# Mutating a minibinder against a redoxin domain-containing protein

The target is a redoxin domain-containing protein from Chitinophagaceae.

Target sequence: MKWLMVLLICGIGNSLWAQTPKQDPPYKKNPVLPELEIMQPDNSLLTRNQLKKQATLIMYFSPDCDHCIQQMDEMSKRMNDLKKLQVVMVTYQPMEQLVDFVKKYKLADHSNFKTGRDIKFQLPGFYQIKSLPYFALYDKDFKLITTFESNTKVDKILKAFRK

Starting binder: DKYQRAVSETKKDIEELQEALNEYDQNPGSADAKRKLRRIKRKLEKAIKELEDFMKKNKLSPSEKRILKNLLQQLKMLLRMAERYEKQ

Computed backbone of the complex, before any changes:
């Protein structure tokens, strides 16, 4: 006489069929300072190889963005504190607007500041930028420390640079 | 309130259309992906026009105008991203 055994499998089913995770943004997948193709006001191209091996702050902005203007007003009061950083300010706006912005804030007087146009509009997709200004902070080896979305106090940026 | 709805709807559009562009970037090039990209672009153009029309038709405080201009800037940046993807 064959016995029929009903096997009660008391197991937690790990169904992975419902897991379609969103992929990390490109900057998290590759947390190294990206290659740059940034047209400077003098029409020269700024690339990653032309940057000093120094802590680097990428600031993506627009000259006609009110939040960006407010941010730059605060940063302009703290230029001496920002000398610790290589600051690369990047916009998608026309060169005329960039030149006017550089003149307004006298950025040419600060050798740690570099400015330019993202001529391929590459960085917004790399960082998945939603709002301006946007910041990415890298250490002296060009490894990502952190990012900041929208207006960010200078003390917070400097604190993140320091351990 | 019409202003609050404009803000809420625009923020929702930005979130949804940014995610759709990110998904395109992960798997570009197919006919289906390109059709989806054209739809994303049309939705961005519509959202921009609707927000611009809303800003023309309504009297806005300086702070309200500043908020809507920031949202419009975000939509325009997404449209430029979609245009870049079309050229690839």
């Amino acid at each position: 006489m064959k016995w029929l055994m009903v096997l009660l499998i008391c197991g937690i089913g790990n169904s992975l069929w419902a897991q379609t995770p969103k992929q990390d943004p490109p900057y998290k997948k590759n947390p190294v300072l990206p290659e740059l193709e940034i047209m400077q006001p003098d029409n020269s191209l700024l690339t990653r190889n032309q940057l000093k091996k120094q802590a680097t702050l990428i600031m993506y902005f627009s000259p006609d963005c009110d939040h960006c203007i407010q941010q730059m007003d605060e940063m302009s009061k703290r230029m001496n504190d920002l000398k610790k950083l290589q600051v690369v300010m990047v916009t998608y706006q026309p060169m005329e607007q960039l030149v006017d912005f550089v003149k307004k804030y006298k950025l040419a007087d600060h050798s740690n500041f570099k400015t330019g146009r993202d001529i391929k509009f590459q960085l917004p997709g790399f960082y998945q930028i939603k709002s301006l200004p946007y910041f990415a902070l890298y250490d002296k080896d060009f490894k990502l420390i952190t990012t900041f979305e929208s207006n960010t106090k200078v003390d917070k940026i400097l604190k993140a640079f320091r351990k | 309130d019409k202003y609050q709805r404009a803000v809420s709807e625009t923020k929702k559009d930005i979130e949804e259309l940014q995610e759709a562009l990110n998904e395109y970037d992960q798997n570009p090039g197919s006919a289906d992906a390109k059709r989806k990209l054209r739809r994303i672009k049309r939705k961005l153009e519509k959202a921009i026009k609707e927000l611009e029309d809303f800003m023309k038709k309504n009297k806005l405080s300086p702070s309200e105008k500043r908020i809507l201009k920031n949202l419009l800037q975000q939509l325009k940046m997404l449209l430029r991203m979609a245009e870049r993807y079309e050229k690839q």

Every structure and outcome here comes from computer prediction, and nothing was measured in a lab.

## Trial 1: Glu15Asp/Arg66Phe

Would you expect Glu15Asp/Arg66Phe to loosen the starting binder's hold?

Result: Yes, the predicted hold loosens. Binder Arg66, on helix 3, forms a salt bridge with target Asp66 that phenylalanine cannot make, while binder Glu15, on helix 1, has no steady partner. Losing the bridge may matter, but the mutations come together and the variant cannot be placed reliably. The starting design remains the current lead.

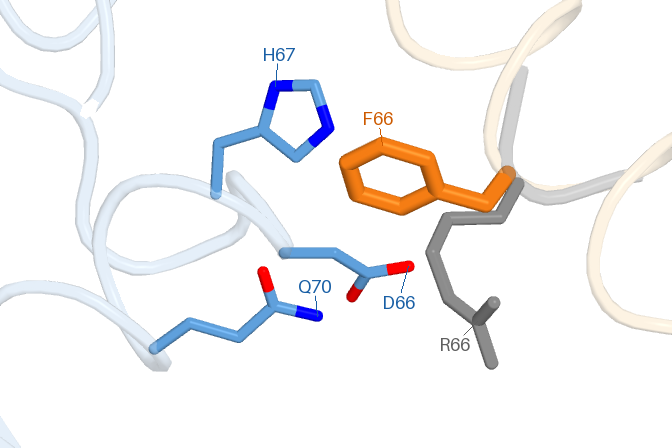
Binder Arg66Phe, with the old side chain gray and the new one orange, is shown with target Asp66, His67 and Gln70 in blue. Dashes in these pictures mark polar contacts in a single prediction; the text follows the consensus of the predictions, so the two can differ.

## Trial 2: Gln26Gly/Arg84Leu

Does the Gln26Gly/Arg84Leu variant outperform the current lead at binding?

Result: No, it is predicted to underperform. Binder Gln26, on helix 1, rests against target Gln23. Binder Arg84, on helix 3, lies on target Phe121 and hydrogen-bonds to the backbone of target Lys120. Glycine removes a side chain and leucine's cannot hydrogen-bond, so either could contribute. The variant's position is uncertain.

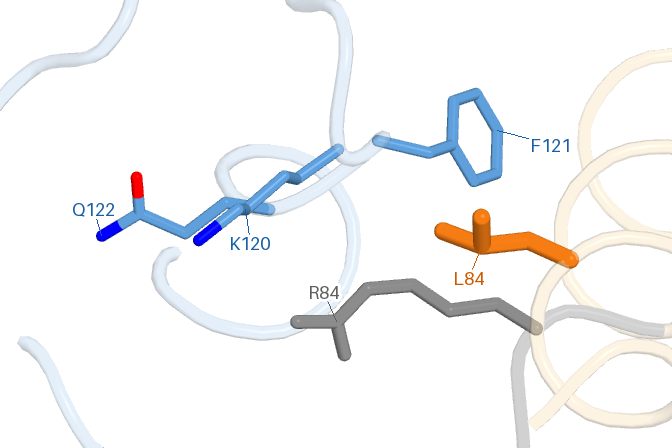
Binder Arg84Leu is shown with target Lys120, Phe121 and Gln122.

## Trial 3: Gln74Val/Met81Trp

Is Gln74Val/Met81Trp something I'd regret ordering?

Result: No, predicted binding improves greatly. On binder helix 3, Val74 keeps glutamine's contacts with target Lys130 and Ser131. Binder Trp81 covers target Pro124 and Gly125, as methionine does, and also reaches Phe121. The broad ring plausibly fills this nonpolar patch better, though neither mutation is tested alone.

Helix 1 changes partners too. Binder Glu15 gains a salt bridge to target Lys22, and binder Gln18 engages target Gln128 and the Ile129 backbone, while binder Asn22 and Gln26 lose contacts. This variant becomes the current lead.

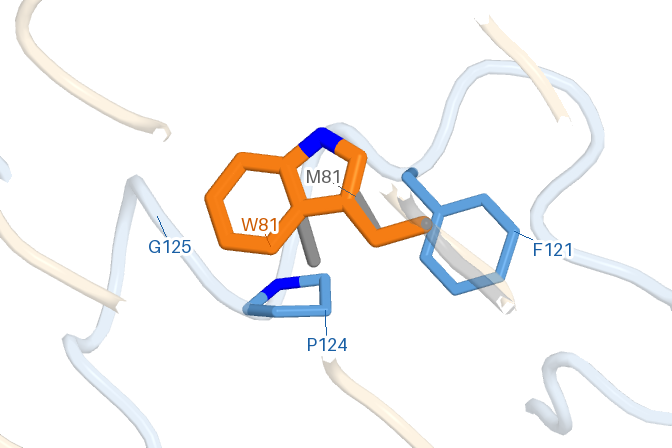
Binder Met81Trp is shown with target Phe121, Pro124 and Gly125.

## Trial 4: Asn22Val/Arg80Asp

After Asn22Val/Arg80Asp, does the binder attach better than before?

Result: No, it is predicted to attach less well. Binder position 22 only grazes the target either way. Binder Arg80, on helix 3, lies against target Tyr92 and Phe121 and hydrogen-bonds to Gln93, whereas aspartate keeps only Phe121. A short, negatively charged side chain may suit this aromatic surface poorly.

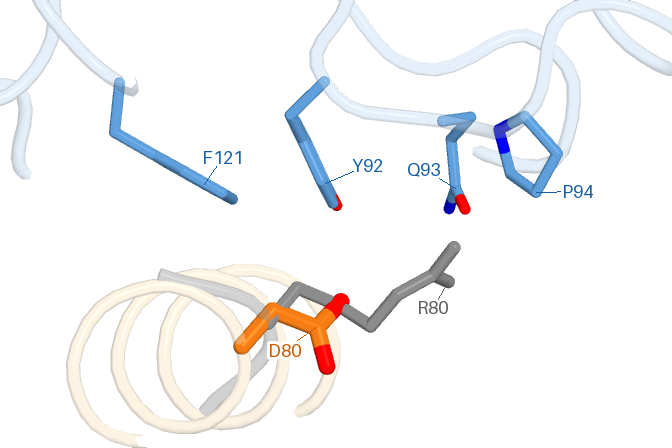
Binder Arg80Asp is shown with target Tyr92, Gln93, Pro94 and Phe121.

## Trial 5: Met77Phe/Arg80Lys

Does Met77Phe/Arg80Lys favor binding or disfavor it?

Result: It strongly disfavors predicted binding, leaving no dependable pose. Binder Met77, on helix 3, nestles among target Tyr60, Tyr92, Pro124 and Ile129. A rigid ring may not fit where flexible methionine does, although lysine could also disturb binder Arg80's hydrogen bond to target Gln93.

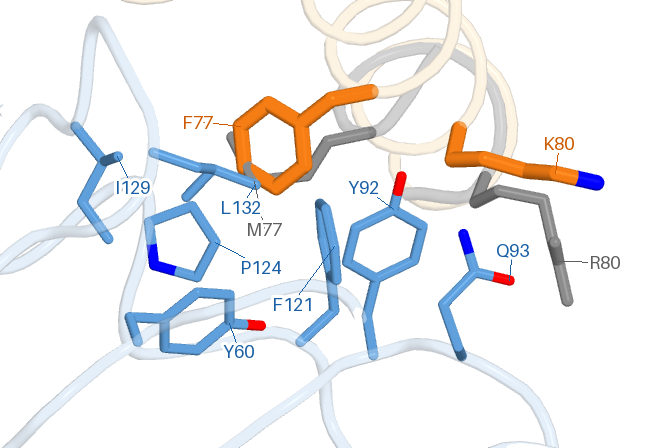
Binder Met77Phe/Arg80Lys is shown with target Tyr60, Tyr92, Gln93, Phe121, Pro124 and Ile129.

## Trial 6: Arg66Phe/Tyr85His

If the Arg66Phe/Tyr85His variant were made, would it lose grip?

Result: Yes, its modelled grip loosens sharply. In the current lead, binder Arg66 and Tyr85 only brush target His67 and Lys120, respectively. The variant sits differently, with its Phe66 against target Ile129 through Leu132 and its His85 lacking a steady partner. The new ring may encourage a poorer arrangement, so added contacts need not mean progress.

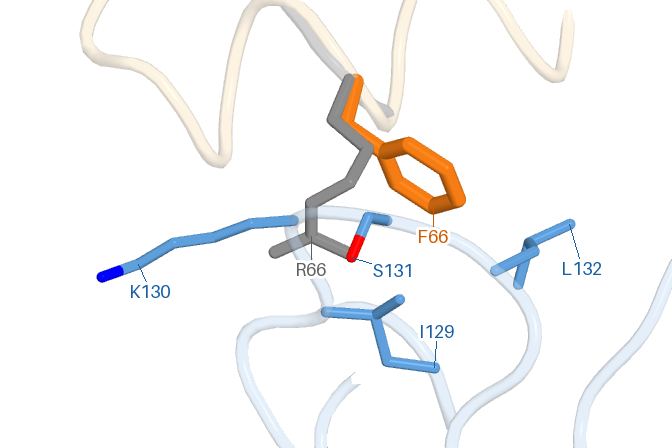
Binder Arg66Phe is shown with target Ile129, Lys130, Ser131 and Leu132.

## Trial 7: Glu15Tyr/Gln18Trp

Would you expect Glu15Tyr/Gln18Trp to loosen the binder's hold?

Result: Yes, the predicted hold loosens greatly. Tyrosine cannot keep binder Glu15's salt bridge to target Lys22, and tryptophan replaces the amide that links binder Gln18 to the backbone of target Ile129. The bulky rings may also crowd this edge, but there is no trustworthy pose to confirm it.

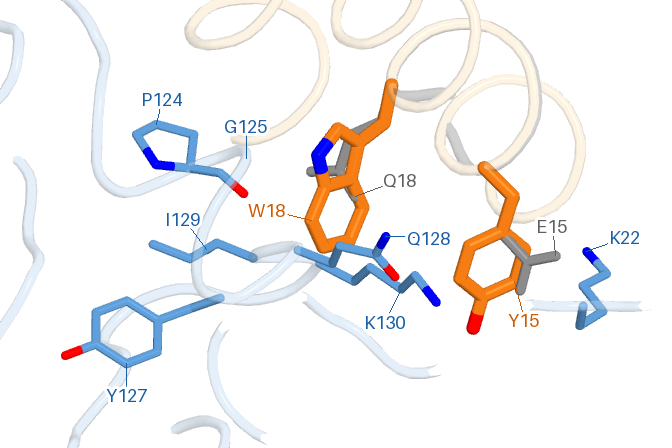
Binder Glu15Tyr/Gln18Trp is shown with target Lys22, Gln128, Ile129 and Lys130.

## Trial 8: Gln18Gly/Arg66Phe

Does the Gln18Gly/Arg66Phe variant outperform the current lead?

Result: No, its computed binding is far worse, and its placement is unclear. Glycine removes binder Gln18's contacts with target Gln128 and Ile129 and can destabilize a helix. Binder Phe66 again appears in a poorer variant, which makes it suspect without isolating its effect.

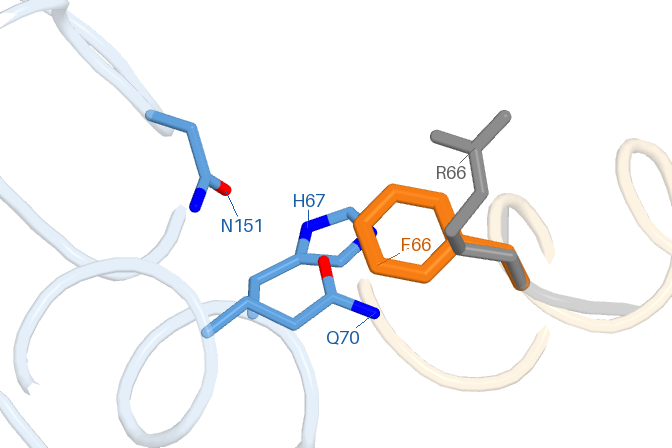
Binder Arg66Phe is shown with target His67, Gln70 and Asn151.

## Trial 9: Gln73Asp/Val74Gln

Would I regret ordering Gln73Asp/Val74Gln?

Result: Probably, since predicted binding gets much worse. Binder Gln73 touches target Cys65, between the target's Asp64 and Asp66, which might repel another aspartate. Restoring binder Gln74 also removes the valine lying against target Lys130 and Ser131. No reliable pose emerges, and either mutation could be responsible.

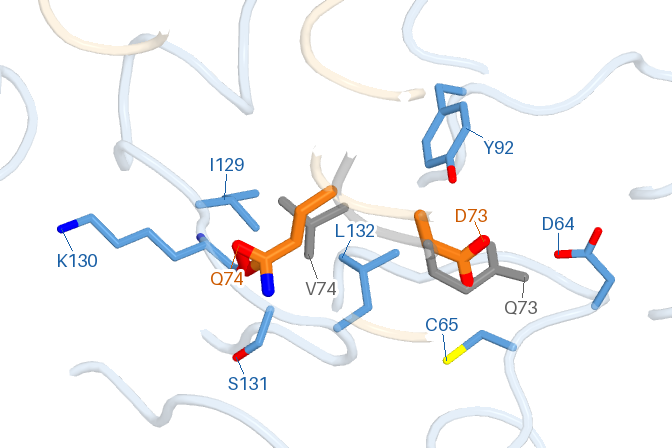
Binder Gln73Asp/Val74Gln is shown with target Asp64, Cys65, Lys130 and Ser131.

## Trial 10: Met77Gln

After Met77Gln, does the binder attach better?

Result: No, it is predicted to attach far less well, with no settled position. This single mutation isolates binder Met77. Glutamine is similar in length but polar, so the pocket formed by target Tyr60, Tyr92, Pro124 and Ile129 appears to need a nonpolar occupant.

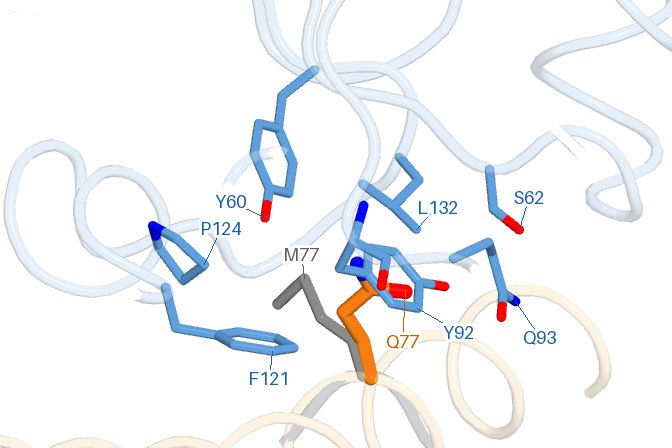
Binder Met77Gln is shown with target Tyr60, Tyr92, Pro124 and Leu132.

## Trial 11: Arg80Gln

Does Arg80Gln favor binding or disfavor it?

Result: Neither, the prediction suggests. Binder Gln80 still lies against target Tyr92 and Phe121 but loses the hydrogen bond to Gln93. That bond and the positive charge both seem dispensable. The current lead keeps Arg80.

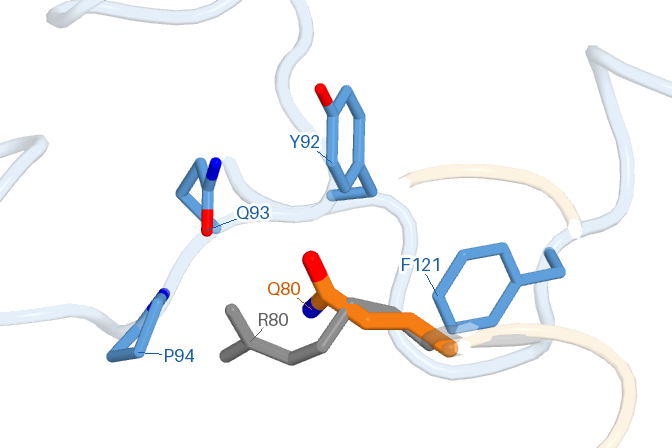
Binder Arg80Gln is shown with target Tyr92, Gln93, Pro94 and Phe121.

## Trial 12: Arg84Tyr

If the Arg84Tyr variant were made, would it lose grip?

Result: No, its grip is predicted to tighten. Binder Tyr84 stays against target Lys120 and Phe121 while giving up arginine's packing and backbone hydrogen bond with target Ile119. Binder Glu15 trades its salt bridge with target Lys22 for one with Lys130. The contacts alone do not explain the gain, though an aromatic ring may suit target Phe121 better. This variant becomes the current lead.

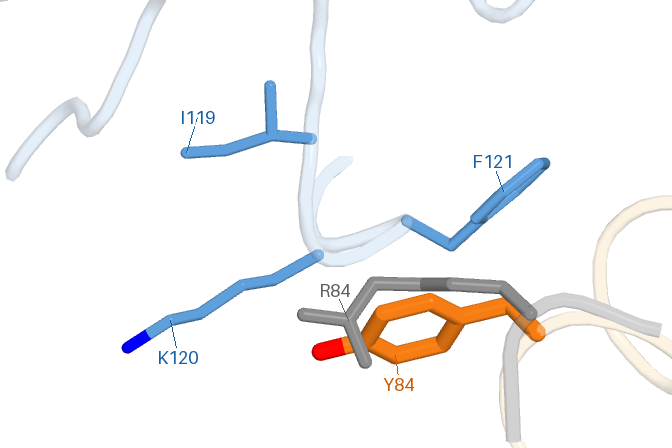
Binder Arg84Tyr is shown with target Ile119, Lys120 and Phe121.

## Trial 13: Gln18Gly/Arg80Ala

Would you expect Gln18Gly/Arg80Ala to loosen the hold?

Result: No, the predicted hold is about the same. Binder Gly18 loses the hydrogen bonds to the target backbone at Pro124 and Ile129. Binder Ala80 still touches target Tyr92 and Phe121, but not Gln93 or Pro94. The binder shifts, and its Asn22 hydrogen-bonds to the backbone of target Gly125, perhaps compensating. Tolerance of Gly18 here casts more suspicion on Arg66Phe in trial 8. The current lead is unchanged.

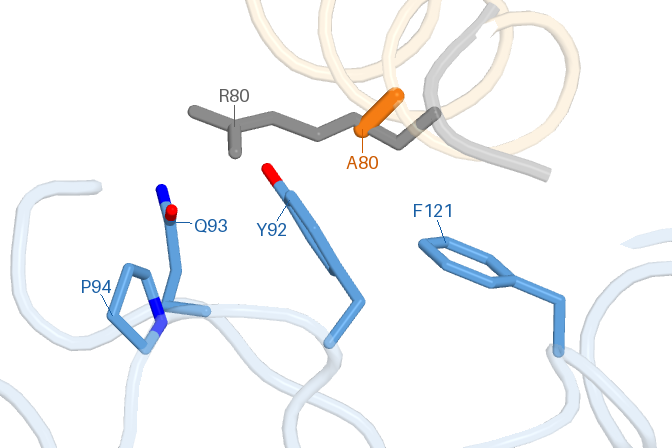
Binder Arg80Ala is shown with target Tyr92, Gln93, Pro94 and Phe121.

## Trial 14: Val74Trp/Trp81Tyr

Does the Val74Trp/Trp81Tyr variant outperform the current lead?

Result: No, it is predicted to bind far worse. Tryptophan may be too large where binder Val74 meets target Lys130 and Ser131, and binder Tyr81 may cover less of target Phe121, Pro124 and Gly125. With the mutations paired and the pose uncertain, both explanations remain tentative.

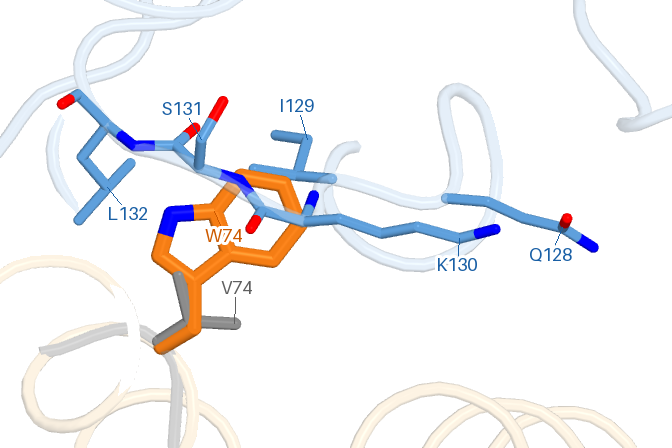
Binder Val74Trp is shown with target Ile129, Lys130, Ser131 and Leu132.

## Trial 15: Glu15Lys/Met77Gln

Is Glu15Lys/Met77Gln an order I'd regret?

Result: Probably, as computed binding falls steeply and no clear pose remains. Binder Lys15 reverses the charge that pairs with target Lys130. Binder Gln77 again replaces the pocket's methionine, a change that is very costly alone in trial 10, so the charge reversal cannot be judged separately.

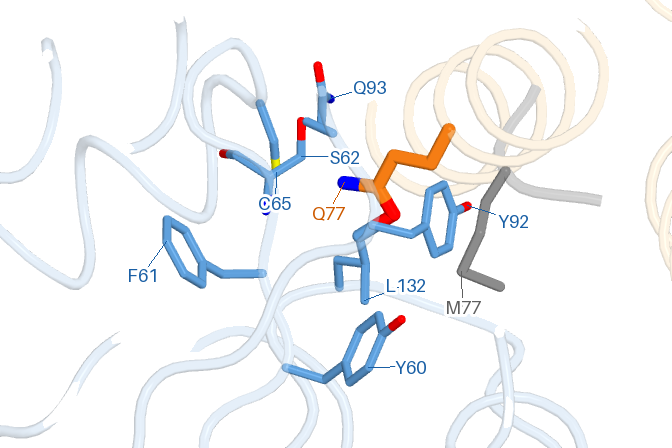
Binder Met77Gln is shown with target Tyr60, Tyr92 and Leu132.

## What does this target want from a binder?

The best design carries Gln74Val/Met81Trp/Arg84Tyr. It has a confidently modelled interface and is predicted to bind far better than the start.

Final binder: DKYQRAVSETKKDIEELQEALNEYDQNPGSADAKRKLRRIKRKLEKAIKELEDFMKKNKLSPSEKRILKNLLQVLKMLLRWAEYYEKQ

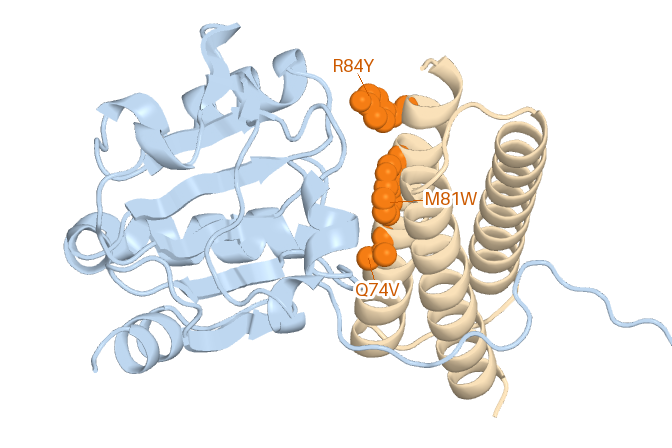
The final complex has the target in pale blue and the binder in pale orange, with Gln74Val/Met81Trp/Arg84Tyr as orange spheres.

The predictions favor a largely nonpolar face on binder helix 3. At its center, flexible Met77 sits among target Tyr60, Tyr92, Pro124 and Ile129. The binder's aromatic Trp81 and Tyr84 both meet target Phe121, and its compact Val74 lies against target Lys130 and Ser131. Val74 and Trp81 are supported only as a pair.

Polar binder residues border this face: Glu15 pairs with target Lys130, Lys69 with target Asp66, and Asn70 with target His67, while Gln73 touches target Cys65. None is tested alone. Binder position 80 tolerates glutamine, or alanine alongside Gly18.

The clearest thing to avoid is polar glutamine at binder position 77. Paired mutations also argue, less directly, against phenylalanine at 66 or 77, aspartate at 73 or 80, bulky rings at 15 and 18, and tryptophan at 74 combined with tyrosine at 81.